Nanobody mutations against a bacterial helix-turn-helix transcriptional regulator

The target is a bacterial helix-turn-helix transcriptional regulator, or possibly one domain of it: MNDPQIEQKLIQVGQRLKALRKAKGYTNYEQFAYEHNIGRAQYGRYEKGSDLRLSSLFKVLQAMDISPEEFFREGFEEIGKNDK

The starting nanobody, numbered sequentially along its chain like the target: QVQLQESGGGSVQPGGSLTLSCAASGYIDKDYYMGWFRQAPGKENEGVAAIIPIGGFTTYADSVKGRFTISRDNAKDTVYLRMNSLKPEDTAIYYCASFLPLSWSRLVDVYWGQGTQVTVSS

This is the structural model for those sequences.
């Protein structure tokens, strides 16, 4: 399926995973994946916007110590709507 | 080391148009956003528009939607902000940035330009 809006959301998910990893101090995605028993090559593809199962996403979010609610609360809306 | 250089700012009358450019030197990952933030006197910095090099996804603040257009020249690592129908409320220093968003208010690995002034007054 090549729905551009869905592909865009998958890219946004990947970018948010990368941002969270870097915020936790992991400069290397392979080290993050290895330390949390996540397939390294597969995790690398998630950060680039590859489609993934919900169970895989939840496993990654557990490793990030972030709830699904918090993960999806911000970063997917239009810029400027999340003013602080 | 990434450096961002803005250009194209200036003064125009209400209803006028300007195009801002942001040229990047150094390496920027293709999955980083590039975009524009602005700060008016006495106000907080706010997001204006952003684009992802991969896929060309764009996002705009409600206050500029329909008037501003962000675009990217992939060959030159340059991002443009075409601003039409300018209003006095658009007066601000406009900053180019490269970043990864945790949210639109929490940015990671941020690189900022020095800013360019846009003034809209009669």
């Amino acid at each position: 399926m090549n729905d551009p809006q869905i592909e865009q959301k998958l890219i946004q998910v990947g970018q948010r995973l990368k941002a969270l990893r870097k915020a936790k101090g992991y400069t290397n995605y392979e080290q993050f994946a290895y330390e949390h028993n996540i397939g390294r090559a597969q995790y690398g593809r998630y950060e680039k916007g590859s489609d993934l199962r919900l169970s895989s996403l939840f496993k990654v979010l557990q490793a990030m110590d972030i709830s699904p609610e918090e993960f999806f609360r911000e970063g997917f809306e239009e810029i400027g709507k999340n003013d602080k | 080391q990434v450096q961002l250089q803005e250009s194209g700012g200036g003064s125009v009358q209400p209803g006028g148009s300007l195009t801002l450019s942001c040229a990047a030197s150094g390496y920027i990952d293709k999955d980083y956003y590039m975009g524009w933030f602005r700060q008016a006197p006495g106000k907080e910095n706010e997001g204006v528009a952003a684009i992802i090099p991969i896929g060309g996804f764009t996002t705009y603040a409600d206050s500029v939607k329909g008037r501003f257009t962000i675009s990217r020249d992939n060959a030159k690592d340059t991002v443009y902000l075409r601003m039409n129908s300018l209003k006095p409320e658009d007066t601000a220093i406009y900053y180019c940035a490269s970043f990864l968003p945790l949210s639109w208010s929490r940015l990671v690995d941020v690189y900022w330009g020095q800013g360019t002034q846009v003034t809209v007054s009669s």

Every structure and every effect on binding described here comes from computation, not from experiment.

Step 1 mutates the nanobody's isoleucine 52 to alanine in CDR2, and proline 101 to tyrosine and tryptophan 104 to tyrosine in CDR3. The combination is computed to be unfavorable. In the starting design, Ile52 rests against target Gln15, Pro101 grazes target Arg16 and Ala19, and Trp104 lies on target Ile79 while hydrogen bonding to the backbone of Glu77. The variant cannot be placed reliably on the target, so its contacts are unknown and no single mutation can be blamed.

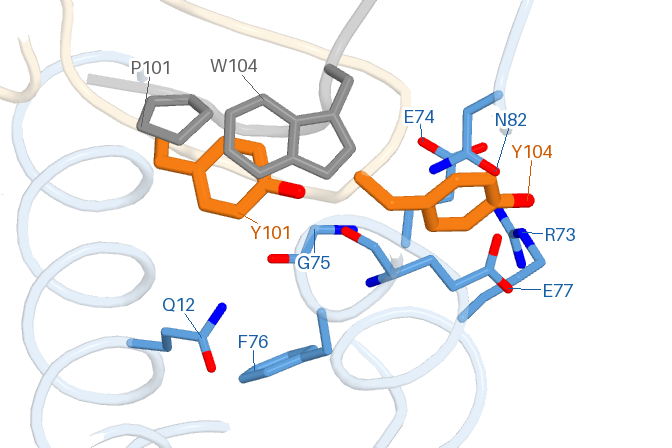
Tryptophan 104 to tyrosine and proline 101 to tyrosine, laid onto the earlier pose near target Glu74, Gly75 and Glu77, with old side chains gray, new ones orange and target residues blue. Only one of the repeated predictions is pictured each time, with dashes for its possible hydrogen bonds; the text counts only contacts that most of the models share.

Step 2 changes proline 101 to valine alone, which is computed to be favorable. Like the proline, Val101 only brushes target Arg16 and Ala19, but it also approaches Gln15 and Gly75. Elsewhere the binder's Ile52 gains contact with target Ile11, while Asp31 loses its backbone hydrogen bond to target Gln15 and Arg106 its salt bridge to target Glu74. These contacts do not clearly explain the gain, though removing the proline ring may let CDR3 settle more comfortably. The variant becomes the running best.

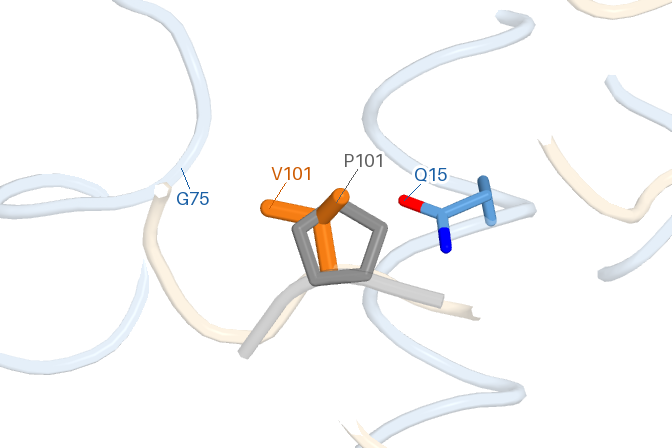
Proline 101 to valine, with target Gln15 and Gly75.

In step 3, phenylalanine 57 to methionine in CDR2 is computed to be neutral. Both side chains lie against Gln8 and Gln12 on the target's N-terminal helix, suggesting that a flexible nonpolar chain can stand in for the ring here. The running best keeps Phe57.

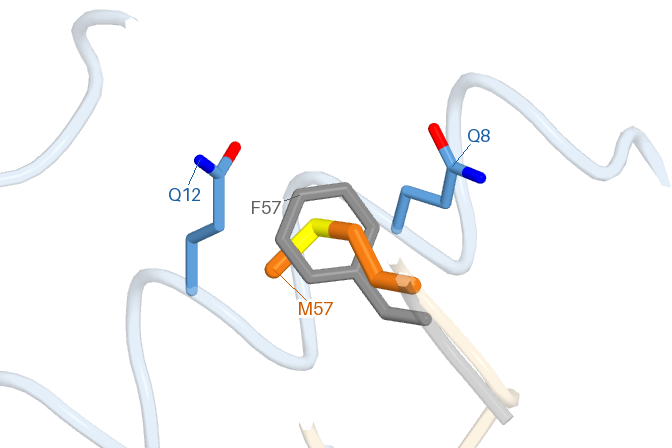
Phenylalanine 57 to methionine, with target Gln8 and Gln12.

Step 4 combines aspartate 29 to phenylalanine and tyrosine 33 to histidine in CDR1 with threonine 59 to phenylalanine in CDR2. The result is computed to be strongly unfavorable. In the running best, Asp29 forms salt bridges with target Lys18 and Lys48, Tyr33 leans on target Gln15, and Thr59 hydrogen bonds to target Glu78 and the backbone of Ile79. No dependable binding geometry emerges for the variant. Phenylalanine can supply neither the charge nor the hydroxyl, which may contribute, but the effects cannot be separated.

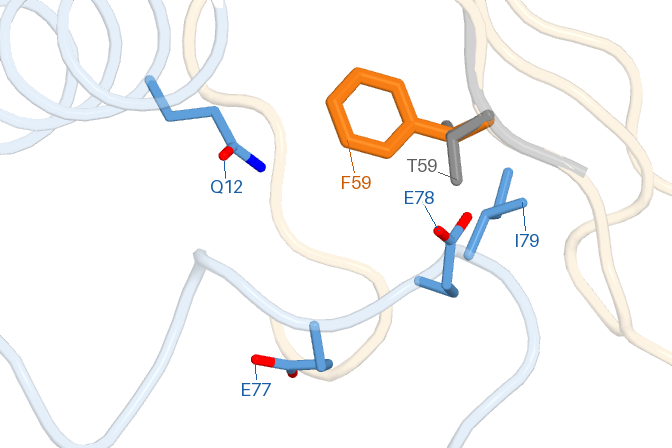
Threonine 59 to phenylalanine, laid onto the earlier pose near target Glu77, Glu78 and Ile79.

Step 5 makes isoleucine 52 to leucine, phenylalanine 57 to leucine and tryptophan 104 to asparagine, a set computed to be unfavorable. Leu52 keeps target Gln15 but loses Ile11, and Leu57 keeps target Gln12 but loses Gln8. Asn104 merely skims target Glu74, giving up the tryptophan's hold on Glu77 and Ile79. The nanobody moves on the target, and although Tyr33 now reaches target Ile79, Thr59 loses its hydrogen bonds and framework Asp62 its salt bridge to target Lys81. A looser grip on the target's C-terminal loop is a plausible cause.

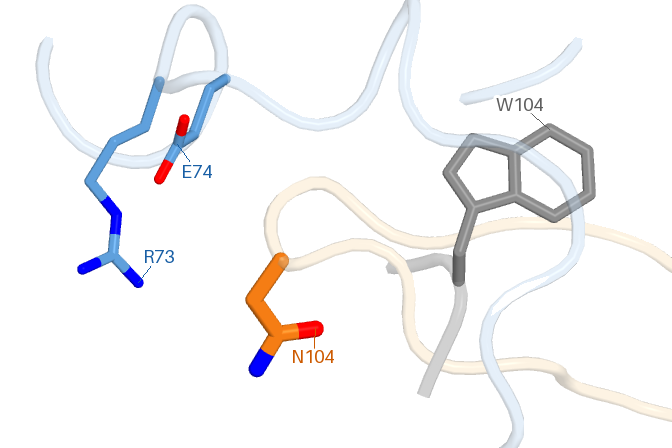
Tryptophan 104 to asparagine, with the old binder laid onto the new pose near target Arg73 and Glu74.

Step 6 alters CDR3 with valine 101 to threonine, leucine 102 to lysine and tryptophan 104 to valine. Together they are computed to be highly unfavorable. Thr101 makes only light contact, as valine did. Leu102 had covered target Ala19 and Leu20 and bonded through its backbone to Arg16, whereas Lys102 pairs with target Asp83. Val104 makes a backbone hydrogen bond to target Glu74 but leaves Glu77 and Ile79. The binder sits differently, and its new polar contacts apparently fail to make up for the lost nonpolar ones.

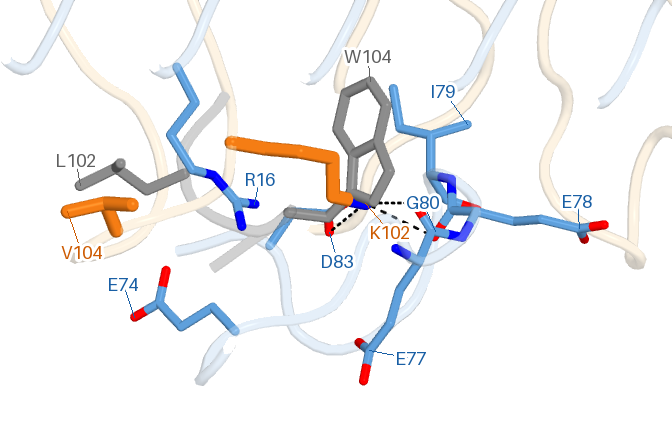
Leucine 102 to lysine and tryptophan 104 to valine, with the old binder laid onto the new pose near target Arg16, Glu74, Glu77, Ile79 and Asp83.

Step 7, leucine 100 to methionine in CDR3, is computed to be unfavorable. Leu100 spans Gln15, Lys18, Ala19 and Lys22 along the target helix, while Met100 meets only the lysines. The unbranched chain seems to cover this patch less well, even though the binder's Asp31 regains its bond to target Gln15 and framework Phe37 contacts target Ile79.

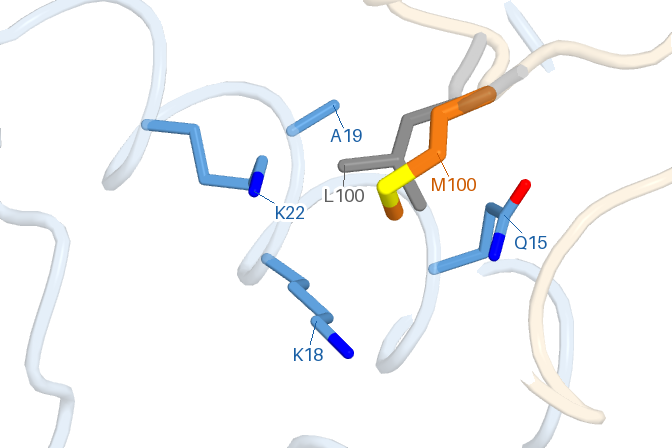
Leucine 100 to methionine, with target Gln15, Lys18, Ala19 and Lys22.

For step 8, aspartate 29 to tryptophan, the change is computed to be unfavorable. The salt bridges to target Lys18 and Lys48 give way to a glancing contact with Lys18. The binder's Ile52 also comes off target Gln15, and Leu102 off target Ala19. A bulky neutral ring is probably a poor substitute for a carboxylate beside these lysines.

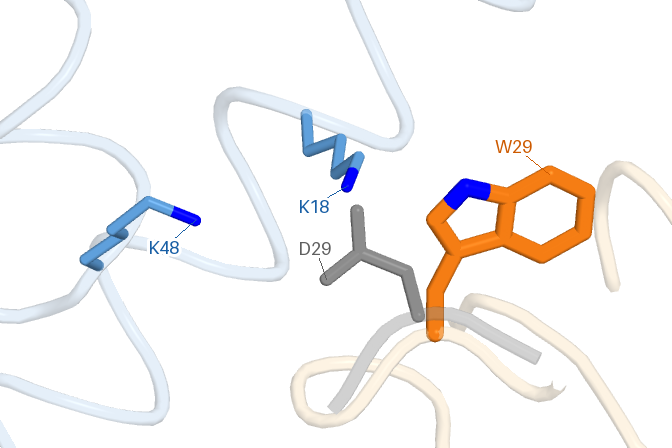
Aspartate 29 to tryptophan, with target Lys18 and Lys48.

Step 9 changes tyrosine 32 to glutamate in CDR1 and is computed to be favorable. Tyr32 lay against target Lys18 and hydrogen bonded to Lys22. Glu32 gives up that hydrogen bond but stays against Lys18 and adds a salt bridge to it. Negative charge appears to suit this basic part of the target. Glu32 joins Val101 in the running best.

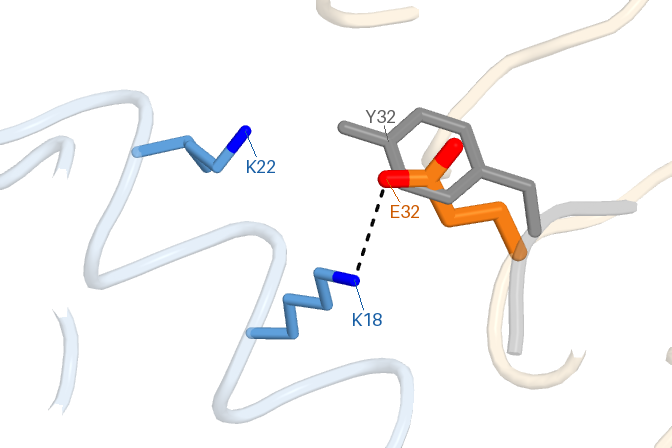
Tyrosine 32 to glutamate, with target Lys18 and Lys22.

In step 10, leucine 100 to isoleucine is computed to be unfavorable. Ile100 keeps target Lys18, Ala19 and Lys22 but, like methionine, misses Gln15. The binder's Glu32 no longer lies against target Lys18, Phe57 leaves target Gln12, and framework Tyr60 loses its backbone bond to target Glu78. Arg106 also comes near the like-charged target Arg16. These costs seem to outweigh the polar contacts gained by the binder's Asp29 and Asp31, and Leu100 stays.

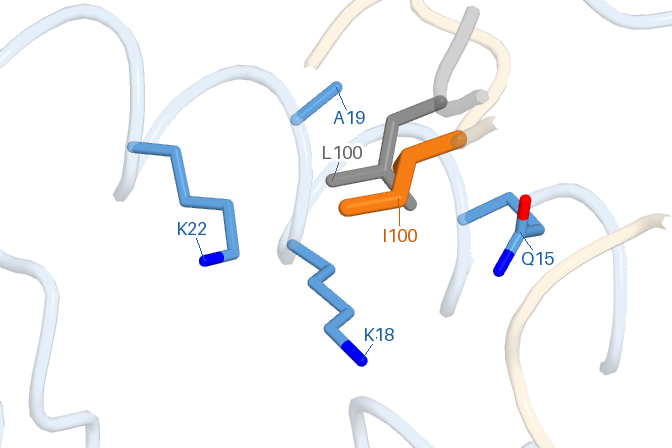
Leucine 100 to isoleucine, with target Gln15, Lys18, Ala19 and Lys22.

Step 11 brings together isoleucine 52 to alanine, glycine 55 to lysine and leucine 100 to isoleucine. This combination is computed to be favorable. In CDR2, Gly55 had little contact with the target, whereas Lys55 forms a salt bridge with target Glu7. Ala52 withdraws from target Gln15 and only grazes Ile11, which the binder's Tyr33 now contacts. The binder's Asp31 trades target Lys18 for contact with Lys48 and a backbone bond to Gln15, and moves away from the like-charged Glu47. This time Ile100 covers the whole patch, including target Gln15, so its fit seems to depend on the other residues. The new salt bridge may drive the gain, but it is not tested alone. All three mutations enter the running best.

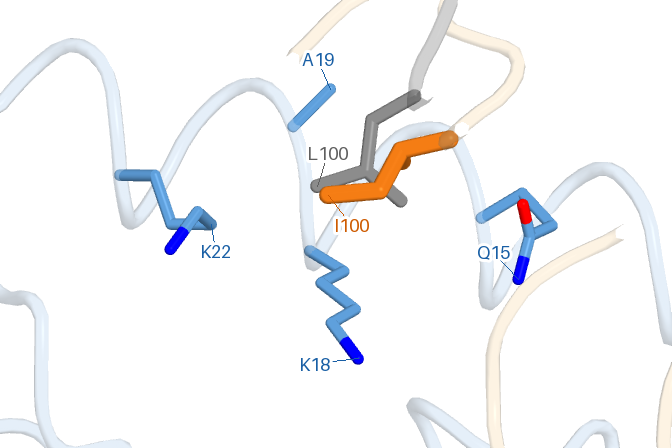
Leucine 100 to isoleucine within the combined variant, with target Gln15, Lys18, Ala19 and Lys22.

Step 12 mutates proline 53 to tryptophan in CDR2, along with tryptophan 104 to phenylalanine and arginine 106 to lysine in CDR3. The outcome is computed to be very unfavorable. Pro53 sat lightly by target Ile11 and Gln15, while Trp53 finds no stable partner. Phe104 still lies along target Glu77, Glu78 and Ile79 and reaches Gln12, but it lacks the indole NH and loses the bond to the Glu77 backbone. Lys106 preserves the salt bridge to target Glu74, though neighboring Ser105 loses its hydrogen bond to that residue. The missing hydrogen bonds may matter, but the cost cannot be assigned to one mutation.

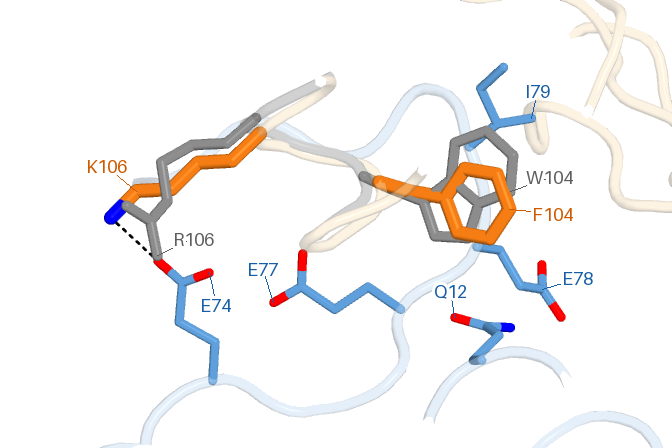
Tryptophan 104 to phenylalanine and arginine 106 to lysine, with target Gln12, Glu74, Glu77, Glu78 and Ile79.

Step 13 introduces aspartate 29 to serine, phenylalanine 57 to isoleucine and serine 105 to aspartate, and is computed to be strongly unfavorable. Ser29 reduces the salt bridge with target Lys18 to a hydrogen bond. Phe57 now covers target Pro4, Glu7 and Gln8 in the running best, while Ile57 meets Glu7 and Ile11. In CDR3, Asp105 replaces a hydrogen bond to target Glu74 with a nearby like charge, and Ser103 and Val108 lose nonpolar contact with target Glu74 and Ala19, respectively. Any of these changes could contribute.

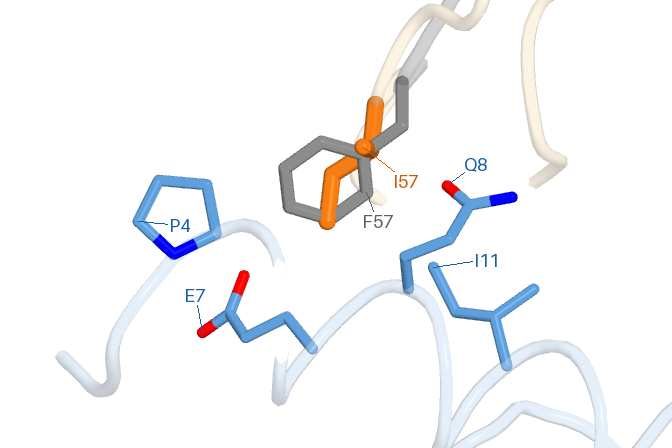
Phenylalanine 57 to isoleucine, with target Pro4, Glu7, Gln8 and Ile11.

Step 14 makes serine 105 to aspartate by itself, which is computed to be strongly unfavorable. The serine's hydrogen bond to target Glu74 again gives way to one carboxylate facing another, so repulsion is the likely cause. This mutation could account for the previous result, leaving the effects of Ser29 and Ile57 unresolved.

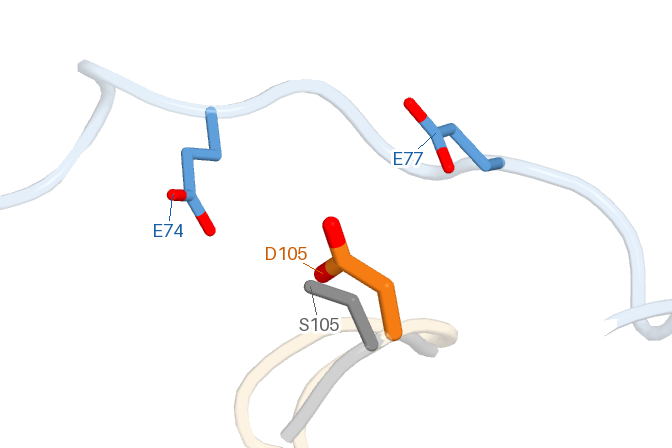
Serine 105 to aspartate, with target Glu74 and Glu77.

In step 15, tyrosine 33 to lysine, alanine 50 to serine and proline 53 to glutamate are together computed to be highly unfavorable. In the running best, Tyr33 lies on target Ile11 and Gln15 and hydrogen bonds to Gln12. In CDR2, Ala50 just reaches target Ile79, and Pro53 skirts target Ile11 and Gln15. The variant's placement is too uncertain to read contacts from it. Adding charged and polar groups beside the target's isoleucines may be the problem.

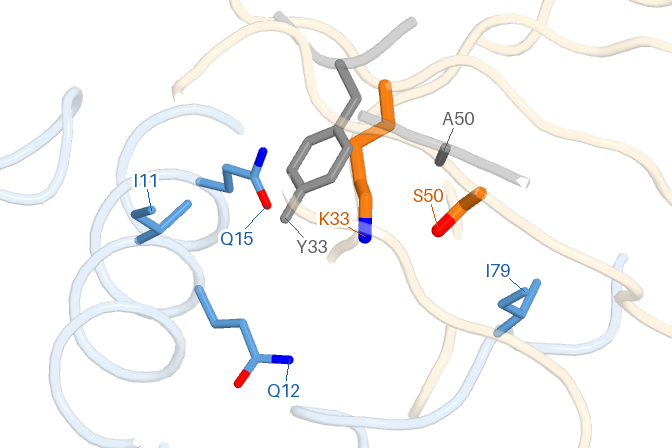
Tyrosine 33 to lysine and alanine 50 to serine, with target Ile11, Gln12, Gln15 and Ile79.

Step 16 combines phenylalanine 57 to tyrosine, isoleucine 100 to leucine and valine 101 to proline, and is computed to be unfavorable. Tyr57 keeps the ring's contacts, reaches target Ile11 and adds a hydrogen bond to Glu7. However, Leu100 loses target Gln15, and Pro101, which has no backbone NH, loses the bond that Val101 makes to that residue. The binder's Tyr33 also leaves target Ile11, and Leu102 lies less closely against target Arg16. The cost of restoring proline would agree with step 2, but the effect of Tyr57 alone remains unknown.

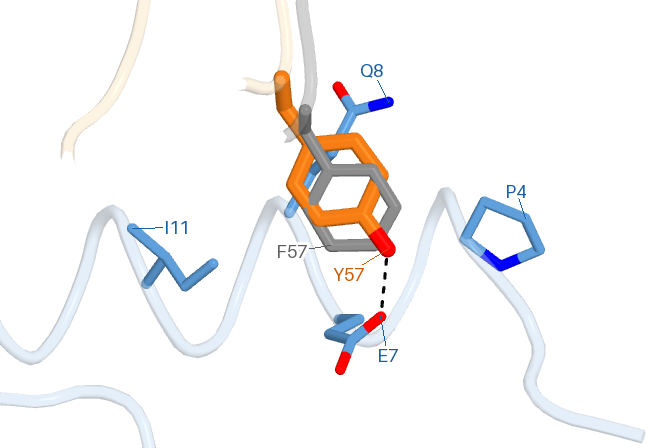
Phenylalanine 57 to tyrosine, with target Pro4, Glu7, Gln8 and Ile11.

The best design overall comes from step 11 and is computed to be far more favorable than the start, with a confidently predicted interface. It carries tyrosine 32 to glutamate, isoleucine 52 to alanine, glycine 55 to lysine, leucine 100 to isoleucine and proline 101 to valine.

Its sequence is: QVQLQESGGGSVQPGGSLTLSCAASGYIDKDEYMGWFRQAPGKENEGVAAIAPIKGFTTYADSVKGRFTISRDNAKDTVYLRMNSLKPEDTAIYYCASFIVLSWSRLVDVYWGQGTQVTVSS

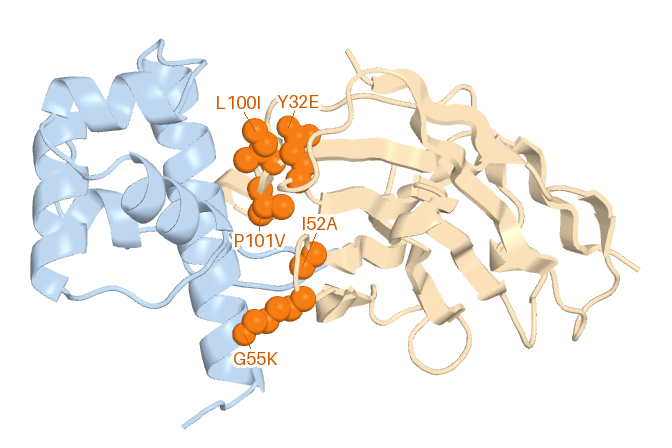
The whole final complex, with the target pale blue, the binder pale orange and side chains that differ from the start as orange spheres.

The predictions favor a binder that holds both the target's N-terminal helix and its C-terminal loop. Along the helix, they favor branched nonpolar side chains at binder positions 100 and 102, covering the face from target Gln15 to Lys22, and valine over proline at 101. Isoleucine at 100 is favored only in company with Ala52 and Lys55. The binder's Tyr33 and Phe57 cover the earlier turns, and methionine does as well at 57 in the one background tested. On the loop, the favored design uses Trp104 and Thr59 to combine nonpolar contact at target Ile79 with hydrogen bonds to the target backbone, supported by framework Phe37.

The predictions also favor matching the local charge. Acidic binder residues at 29, 32 and 109 suit the region of target Lys18 and Lys22, although the Glu32 salt bridge is not evident in the final model. The binder's Lys55 pairs with target Glu7, and Ser103, Ser105 and Arg106 supply hydrogen bond donors and positive charge to target Glu74. The clearest changes to avoid are an acid at binder position 105, tryptophan at 29 and methionine at 100. Every variant that replaces Trp104, Tyr33, Thr59, Leu102 or Pro53 is also computed to be unfavorable, though always alongside other mutations.